# A two-helix face against an ACT domain protein

A histidine sat at the end of a target helix, just past a run of small alanines and charged side chains. That helix formed most of our site on an ACT domain-containing protein from Cryobacterium arcticum, and an 86-residue minibinder faced it with two helices of its own. All the structures and binding effects here were computed, and it would take experiments to confirm them.

The target: MSGAFRDLSVLLADRPGSLAEFGRILGGAGVSLEGGGVFTHEGVAIAHFLVDHAERGRAALEAHGIGPVTISDVVTLRLDQDLPGQLGAFSQTVADAGISIRVQYSDHDHRLVLVVDPDRQAECLRIAAEWDAAREARHA

The starting binder: GLAGTGQTLTMEKDFDPDATEDEYFRLAREAIDEFAEEYAEENGTDDEDLLKDIRVQFEDKFIKWYDNGEHLLSEDEAYFKAEIEV

Predicted complex (target, then binder):
């Protein structure tokens, strides 16, 4: 299996050094972080990162007592960075299909990254592919 | 520093040579967790620092074994064996 990028999520201790430890463990396991972030709300810190080698990352984190780790497939697409309103327009198309976006961030290659419920993954992929095709047609 | 017990622990695991990287790492994680749980039960310990040390050491050994290509040495067998000291 090639190194497909997936979302890796875990709760982190809300204290100094937790993100540094997270990064050190993944780096020691040879796992690259290609986007995402950590968000703290009411004392709960949740990490979501786009990674290569997600199972390798989960194994390393859990060996160090950080977990449970959840791994999710993602949907990616590109937005025109010079056109305002693109996130809103794409997100409206997803909403019209009745699909909730659970997680959204950008990767290091200017792609929008989404996590949706697994039973909606295939439909969201089609929506994103149609969006990408339309975008490519505008730039042809 | 944790004071060591002076004990050598050995873990072994057979893998399907045709397994994917994801399968190797998932199955290794499960085997290492099972080893640590069994150790804790057999030794009557709930020392979380010791159990973490056991898991981390075996995980490090597994990563090196895998990255060195040792799982590819035989078409018929992918056999992991490691020793750690705690």
């Amino acid at each position: 299996m090639s190194g497909a990028f997936r979302d890796l999520s875990v709760l982190l201790a809300d204290r100094p050094g937790s993100l540094a430890e997270f990064g050190r463990i993944l780096g020691g396991a040879g796992v690259s972080l290609e986007g995402g972030g950590v968000f703290t709300h009411e004392g709960v810190a949740i990490a979501h990162f786009l990674v290569d080698h997600a199972e390798r990352g989960r194994a390393a984190l859990e060996a160090h007592g950080i977990g449970p780790v959840t791994i999710s497939d993602v949907v990616t697409l590109r937005l025109d960075q010079d056109l305002p309103g693109q996130l809103g327009a794409f997100s409206q198309t997803v909403a019209d299909a009745g699909i909730s976006i659970r997680v959204q961030y950008s990767d290091h290659d200017h792609r929008l990254v989404l996590v949706v419920d697994p039973d909606r993954q295939a439909e969201c992929l089609r929506i994103a592919a149609e969006w990408d095709a339309a975008r490519e047609a505008r730039h042809a | 520093g944790l004071a060591g017990t002076g004990q050598t622990l050995t873990m072994e695991k057979d893998f399907d040579p045709d397994a994917t990287e994801d399968e190797y790492f998932r199955l290794a994680r499960e085997a290492i967790d099972e080893f640590a749980e069994e150790y804790a039960e057999e030794n009557g310990t709930d020392d979380e620092d010791l159990l973490k040390d056991i898991r981390v050491q075996f995980e490090d050994k597994f990563i090196k074994w895998y990255d060195n290509g040792e799982h590819l040495l035989s078409e018929d067998e992918a056999y992991f064996k490691a020793e750690i000291e705690v």

Each round mutated the best design so far, which we'll call the template, and was judged against it.

## Along the binder's two helices

We began in binder helix 1 with F25L. All told, this variant was predicted to bind more weakly. The phenylalanine had rested against target E55 and R56, and with leucine the binder could not be placed reliably. Perhaps a flat ring covers those long side chains better than a branched group does.

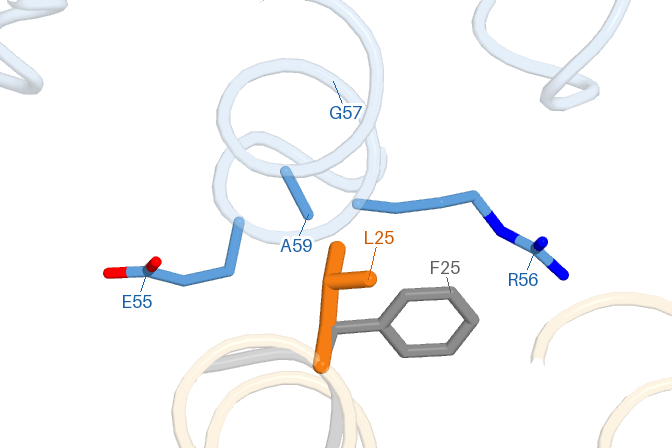
F25L laid onto the template's pose near target E55 and R56, with the old side chain gray, the new one orange and target residues blue. Throughout, dashed lines are the polar contacts of just the one model drawn; only those that persist from model to model count as bonds in the text.

Round two brought V56T, in binder helix 2, and predicted binding deteriorated. The valine had touched target H64, while the variant gave no trustworthy arrangement. Threonine has a similar shape but swaps a methyl for a hydroxyl, which may have been a liability in this template.

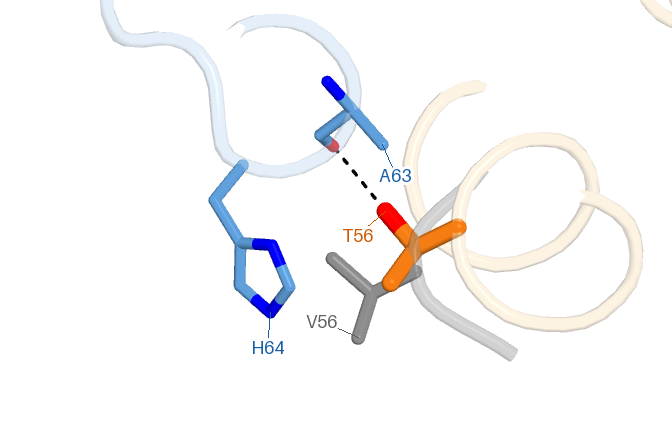
V56T beside target A63 and H64.

The R26N variant, in binder helix 1, showed greatly improved predicted binding and became the template. Old and new side chains alike only grazed target E55 and R58. Elsewhere, binder R55 gained a hydrogen bond to the backbone of target A63, binder R29 moved against the like-charged target R58, and binder E21 lost its salt bridge to target R56. Removing a positive charge near target R58 may have helped, though the contacts did not explain so large a gain.

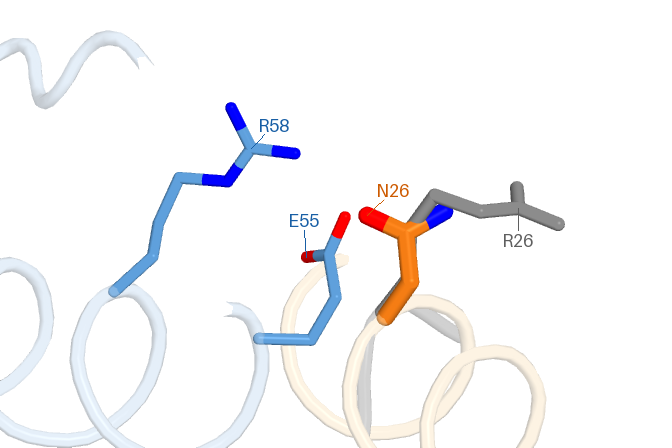
R26N beside target E55 and R58.

Following D33N in helix 1 and K52R in helix 2, the binder was predicted to bind more strongly, and both were carried forward. The aspartate had sat near target E62, negative beside negative, whereas the asparagine made no lasting contact. The arginine lay against target H64, as the lysine had. Relief of repulsion was a plausible reason, but we could not credit either mutation alone.

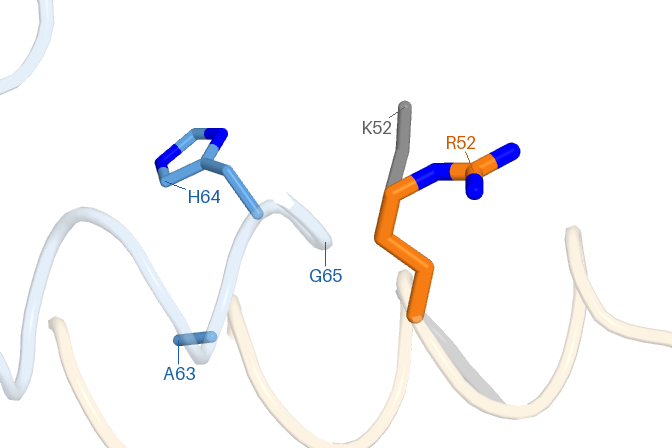
K52R beside target A63, H64 and G65.

## Facing target R6

For predicted binding, D22N in binder helix 1 was severely detrimental. The aspartate had formed a salt bridge with R6, on a target strand, and touched target E55. Asparagine kept the size but dropped the charge, and no dependable complex emerged, which suggested that the charge mattered.

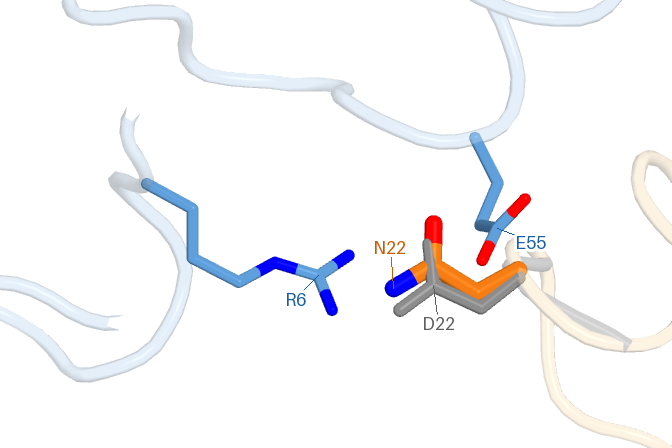
D22N laid onto the template's pose near target R6 and E55.

Next came D22H, and overall this variant was expected to bind far more weakly. Again the binder's position was uncertain. Histidine is bulkier and mostly neutral, so it presumably could not replace the aspartate's pairing with target R6.

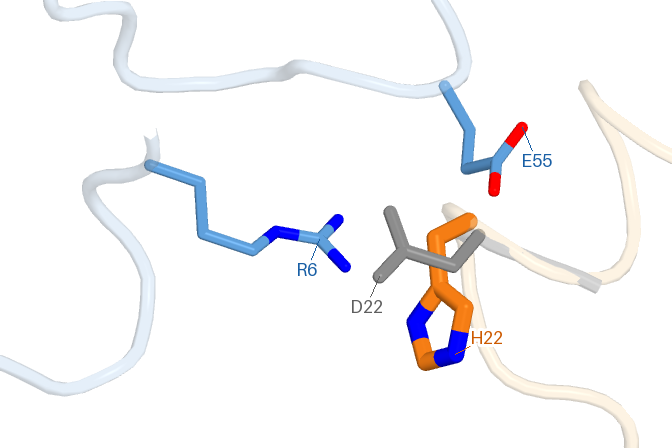
D22H laid onto the template's pose near target R6 and E55.

## The alanine patch and its flanks

With E59I, in binder helix 2, predicted binding improved, giving us a new template. The glutamate had lain over target A59, A60 and A63, and the isoleucine retained target A59 and A63. Alanines offer only methyl groups, so a hydrocarbon probably suited them better than a carboxylate. Meanwhile, binder E21 regained its salt bridge to target R56 and nestled against target H53, and binder V56 lost touch with target A63.

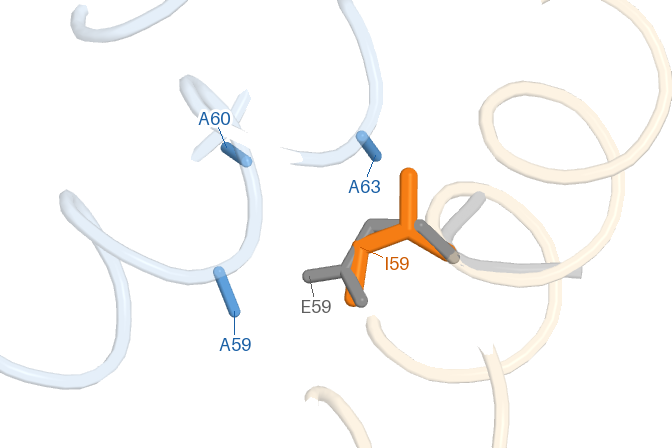
E59I beside target A59, A60 and A63.

The variant carrying E21D in helix 1 and R55W in helix 2 showed sharply reduced predicted binding. The shorter aspartate kept a hydrogen bond to target H53 but lost the close packing there and the salt bridge to target R56. Tryptophan still touched target A63, without arginine's hydrogen bond to its backbone. Either mutation, or both, could have been responsible.

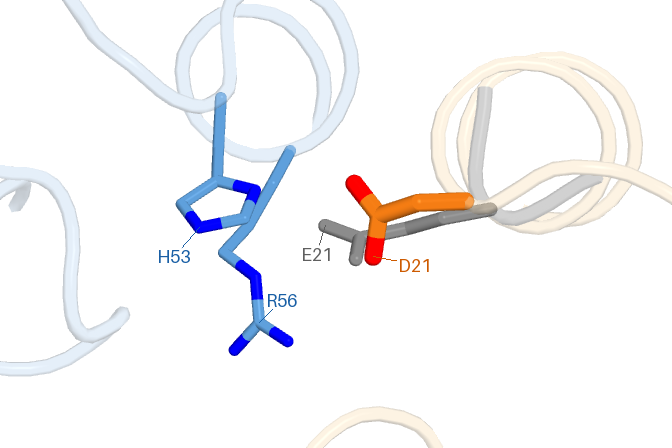
E21D beside target H53 and R56.

Following V56T on this later template, the binder was expected to bind about as strongly as before, and the valine stayed. Threonine met target H64 just as valine had. So the mutation that hurt in round two was tolerated here, perhaps because the intervening changes had steadied the interface.

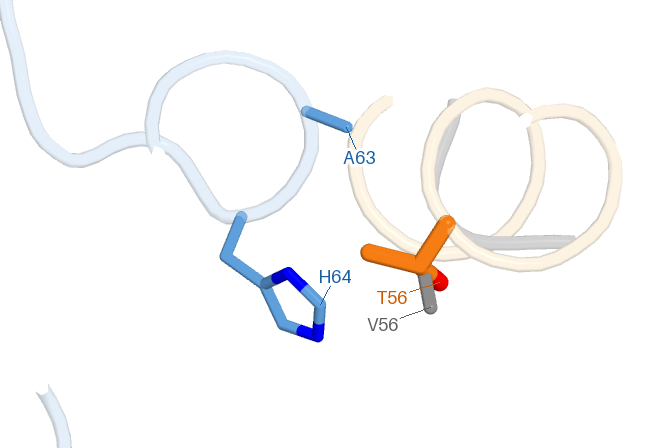
V56T beside target A63 and H64.

For predicted binding, F25H was roughly neutral and was not kept. Like phenylalanine, histidine lay against target E55 and R56, and it added a hydrogen bond to the latter. Binder V56 reached target A63 and binder I63 reached target R56, but binder E21 lost its salt bridge. Taken with the leucine result, this suggested a preference for a flat ring.

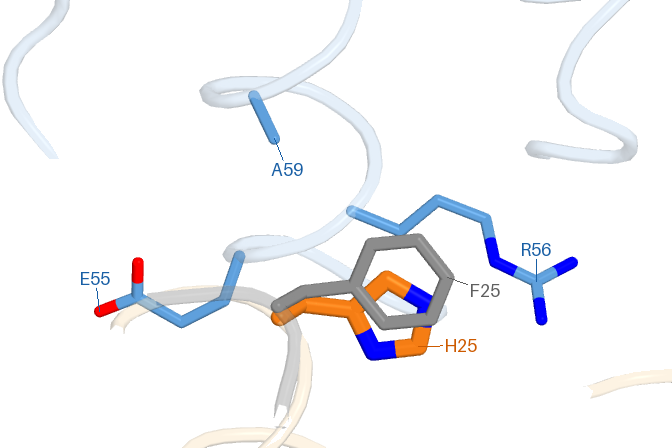
F25H beside target E55, R56 and A59.

Then came R52Y with I59R, both in binder helix 2. On balance, this variant was predicted to bind much more weakly. The original residues had covered target H64 and target A59 and A63, respectively, and the variant could not be positioned with any certainty. A long, charged arginine seemed a poor match for alanines, but the tyrosine may have shared the blame.

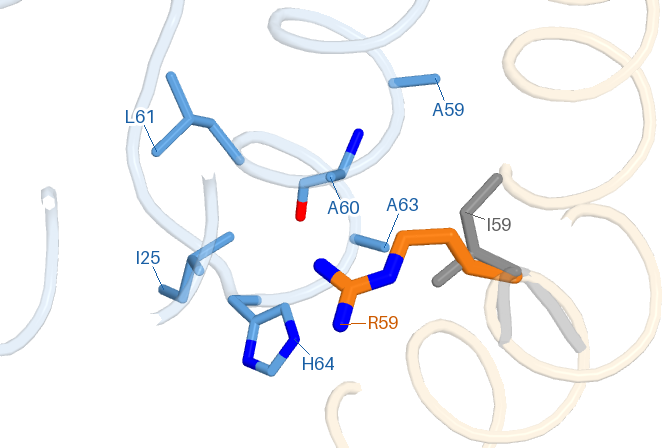
I59R laid onto the template's pose near target A59, A60, A63 and H64.

With D22S and V56L together, predicted binding fell below the template's, and the binder sat in a different place. Serine hydrogen-bonded to target Q121 and touched target L125, replacing aspartate's contacts with target R6 and E55. Leucine met target A133 and A134, where valine had met target H64. Losing the R6 salt bridge fitted the other results at binder position 22, though leucine's part could not be separated.

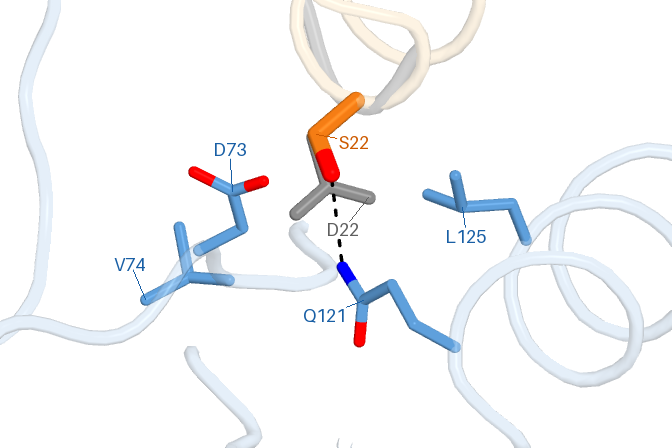
D22S near target Q121 and L125, with the template laid onto the variant's pose.

The R55I variant showed reduced predicted binding. Isoleucine still leaned on target A63, but its hydrocarbon side chain could not donate arginine's hydrogen bond to that backbone. Binder R52 picked up hydrogen bonds to the backbone of target E62 and A63, apparently without making up the loss.

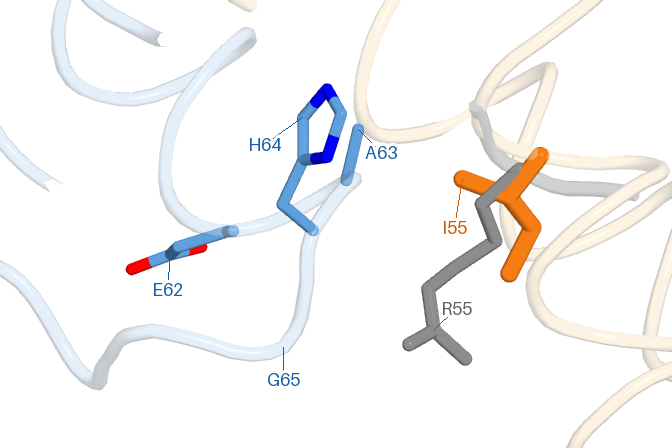
R55I beside target E62, A63, H64 and G65.

## Strand, loop and helix 1

Following M11L, in the binder's first strand, predicted binding was about as strong as before, so the template stood. Neither hydrophobic side chain made sustained contact with the target, which probably explained the indifference.

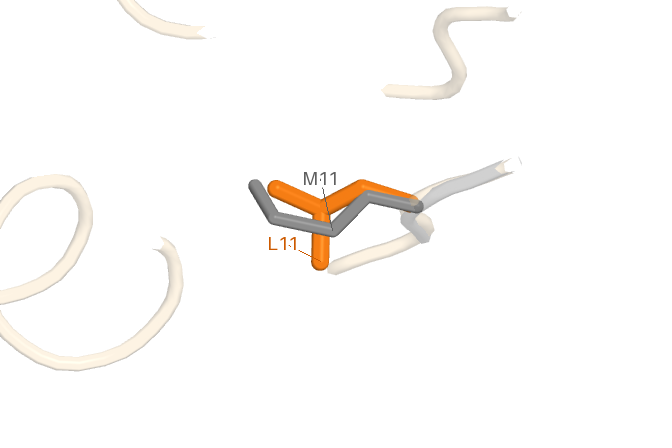
M11L, with no target residue close enough to draw.

For predicted binding, S74P was essentially neutral and was not adopted. Proline restricts the backbone, but this binder loop position had no persistent target contact with either residue.

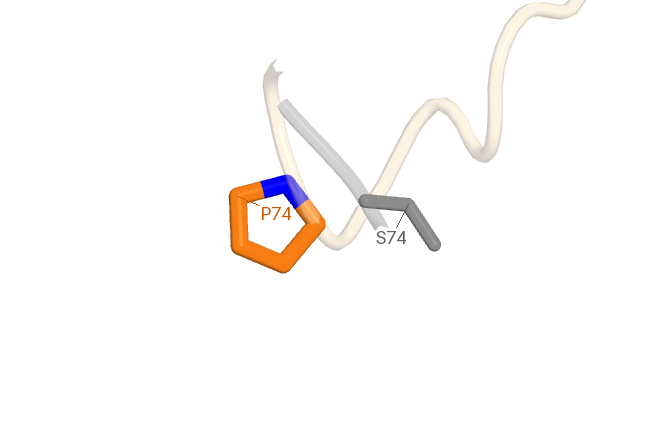
S74P, with no target residue close enough to draw.

Q7E, in the binder's first strand, came paired with N26E. Taken together, they were predicted to leave binding much the same, and neither was kept. Binder position 7 stayed out of contact. At binder position 26, asparagine's touch on target E55 gave way to a like charge near it. That apparent tolerance fitted the idea that shedding arginine had mattered more than gaining asparagine.

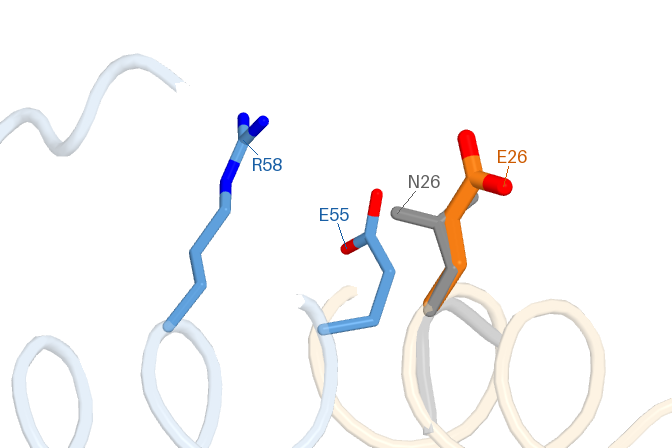
N26E beside target E55 and R58.

With R29K, in binder helix 1, predicted binding persisted about unchanged, and the arginine remained. Lysine preserved the salt bridge to target E62 and the contact with target A59. It no longer pressed against target R58, though its charge stayed nearby. Either long, positive side chain seemed to serve.

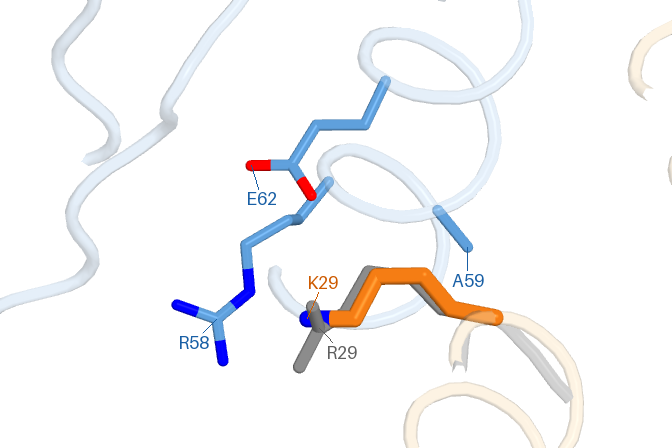
R29K beside target R58, A59 and E62.

## What this target wants

The best design carried R26N, D33N, K52R and E59I. It was predicted to bind far better than the start, with a confidently modelled interface.

Its sequence: GLAGTGQTLTMEKDFDPDATEDEYFNLAREAINEFAEEYAEENGTDDEDLLRDIRVQFIDKFIKWYDNGEHLLSEDEAYFKAEIEV

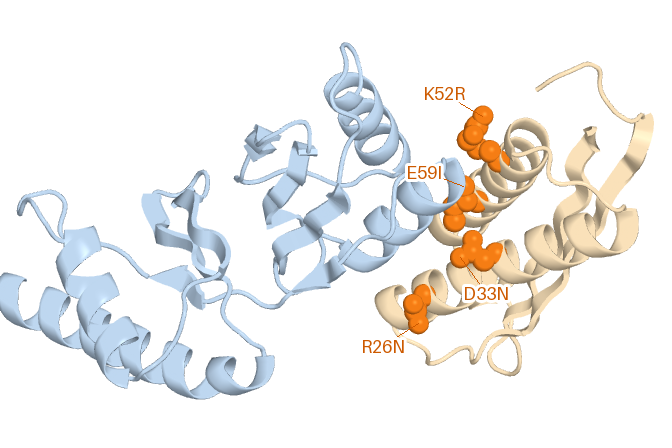
The final complex, with the target pale blue, the binder pale orange and side chains that differ from the start shown as orange spheres.

On binder helix 1, the predictions favored aspartate at 22 opposite target R6, a flat ring at 25 over target E55 and R56, and arginine or lysine at 29 beside target E62. Binder E21 reached target H53 and R56, although its salt bridge could be lost without a predicted penalty.

On binder helix 2, they favored hydrophobic isoleucine at 59 over the target's alanines and arginine at 55, able to hydrogen-bond to the backbone of target A63. Binder R52 and V56 covered target H64, with valine the safer choice over threonine. Binder I63 on target A29 and binder D67 paired with target R56 completed the interface, but neither was varied.

As for what to avoid, the predictions argued against removing the negative charge at binder position 22, and against leucine at 25, arginine at 26, isoleucine at 55 and glutamate at 59. More tentatively, since these were changed only in pairs, they discouraged an acid at binder position 33, a shorter acid at 21 and arginine at 59.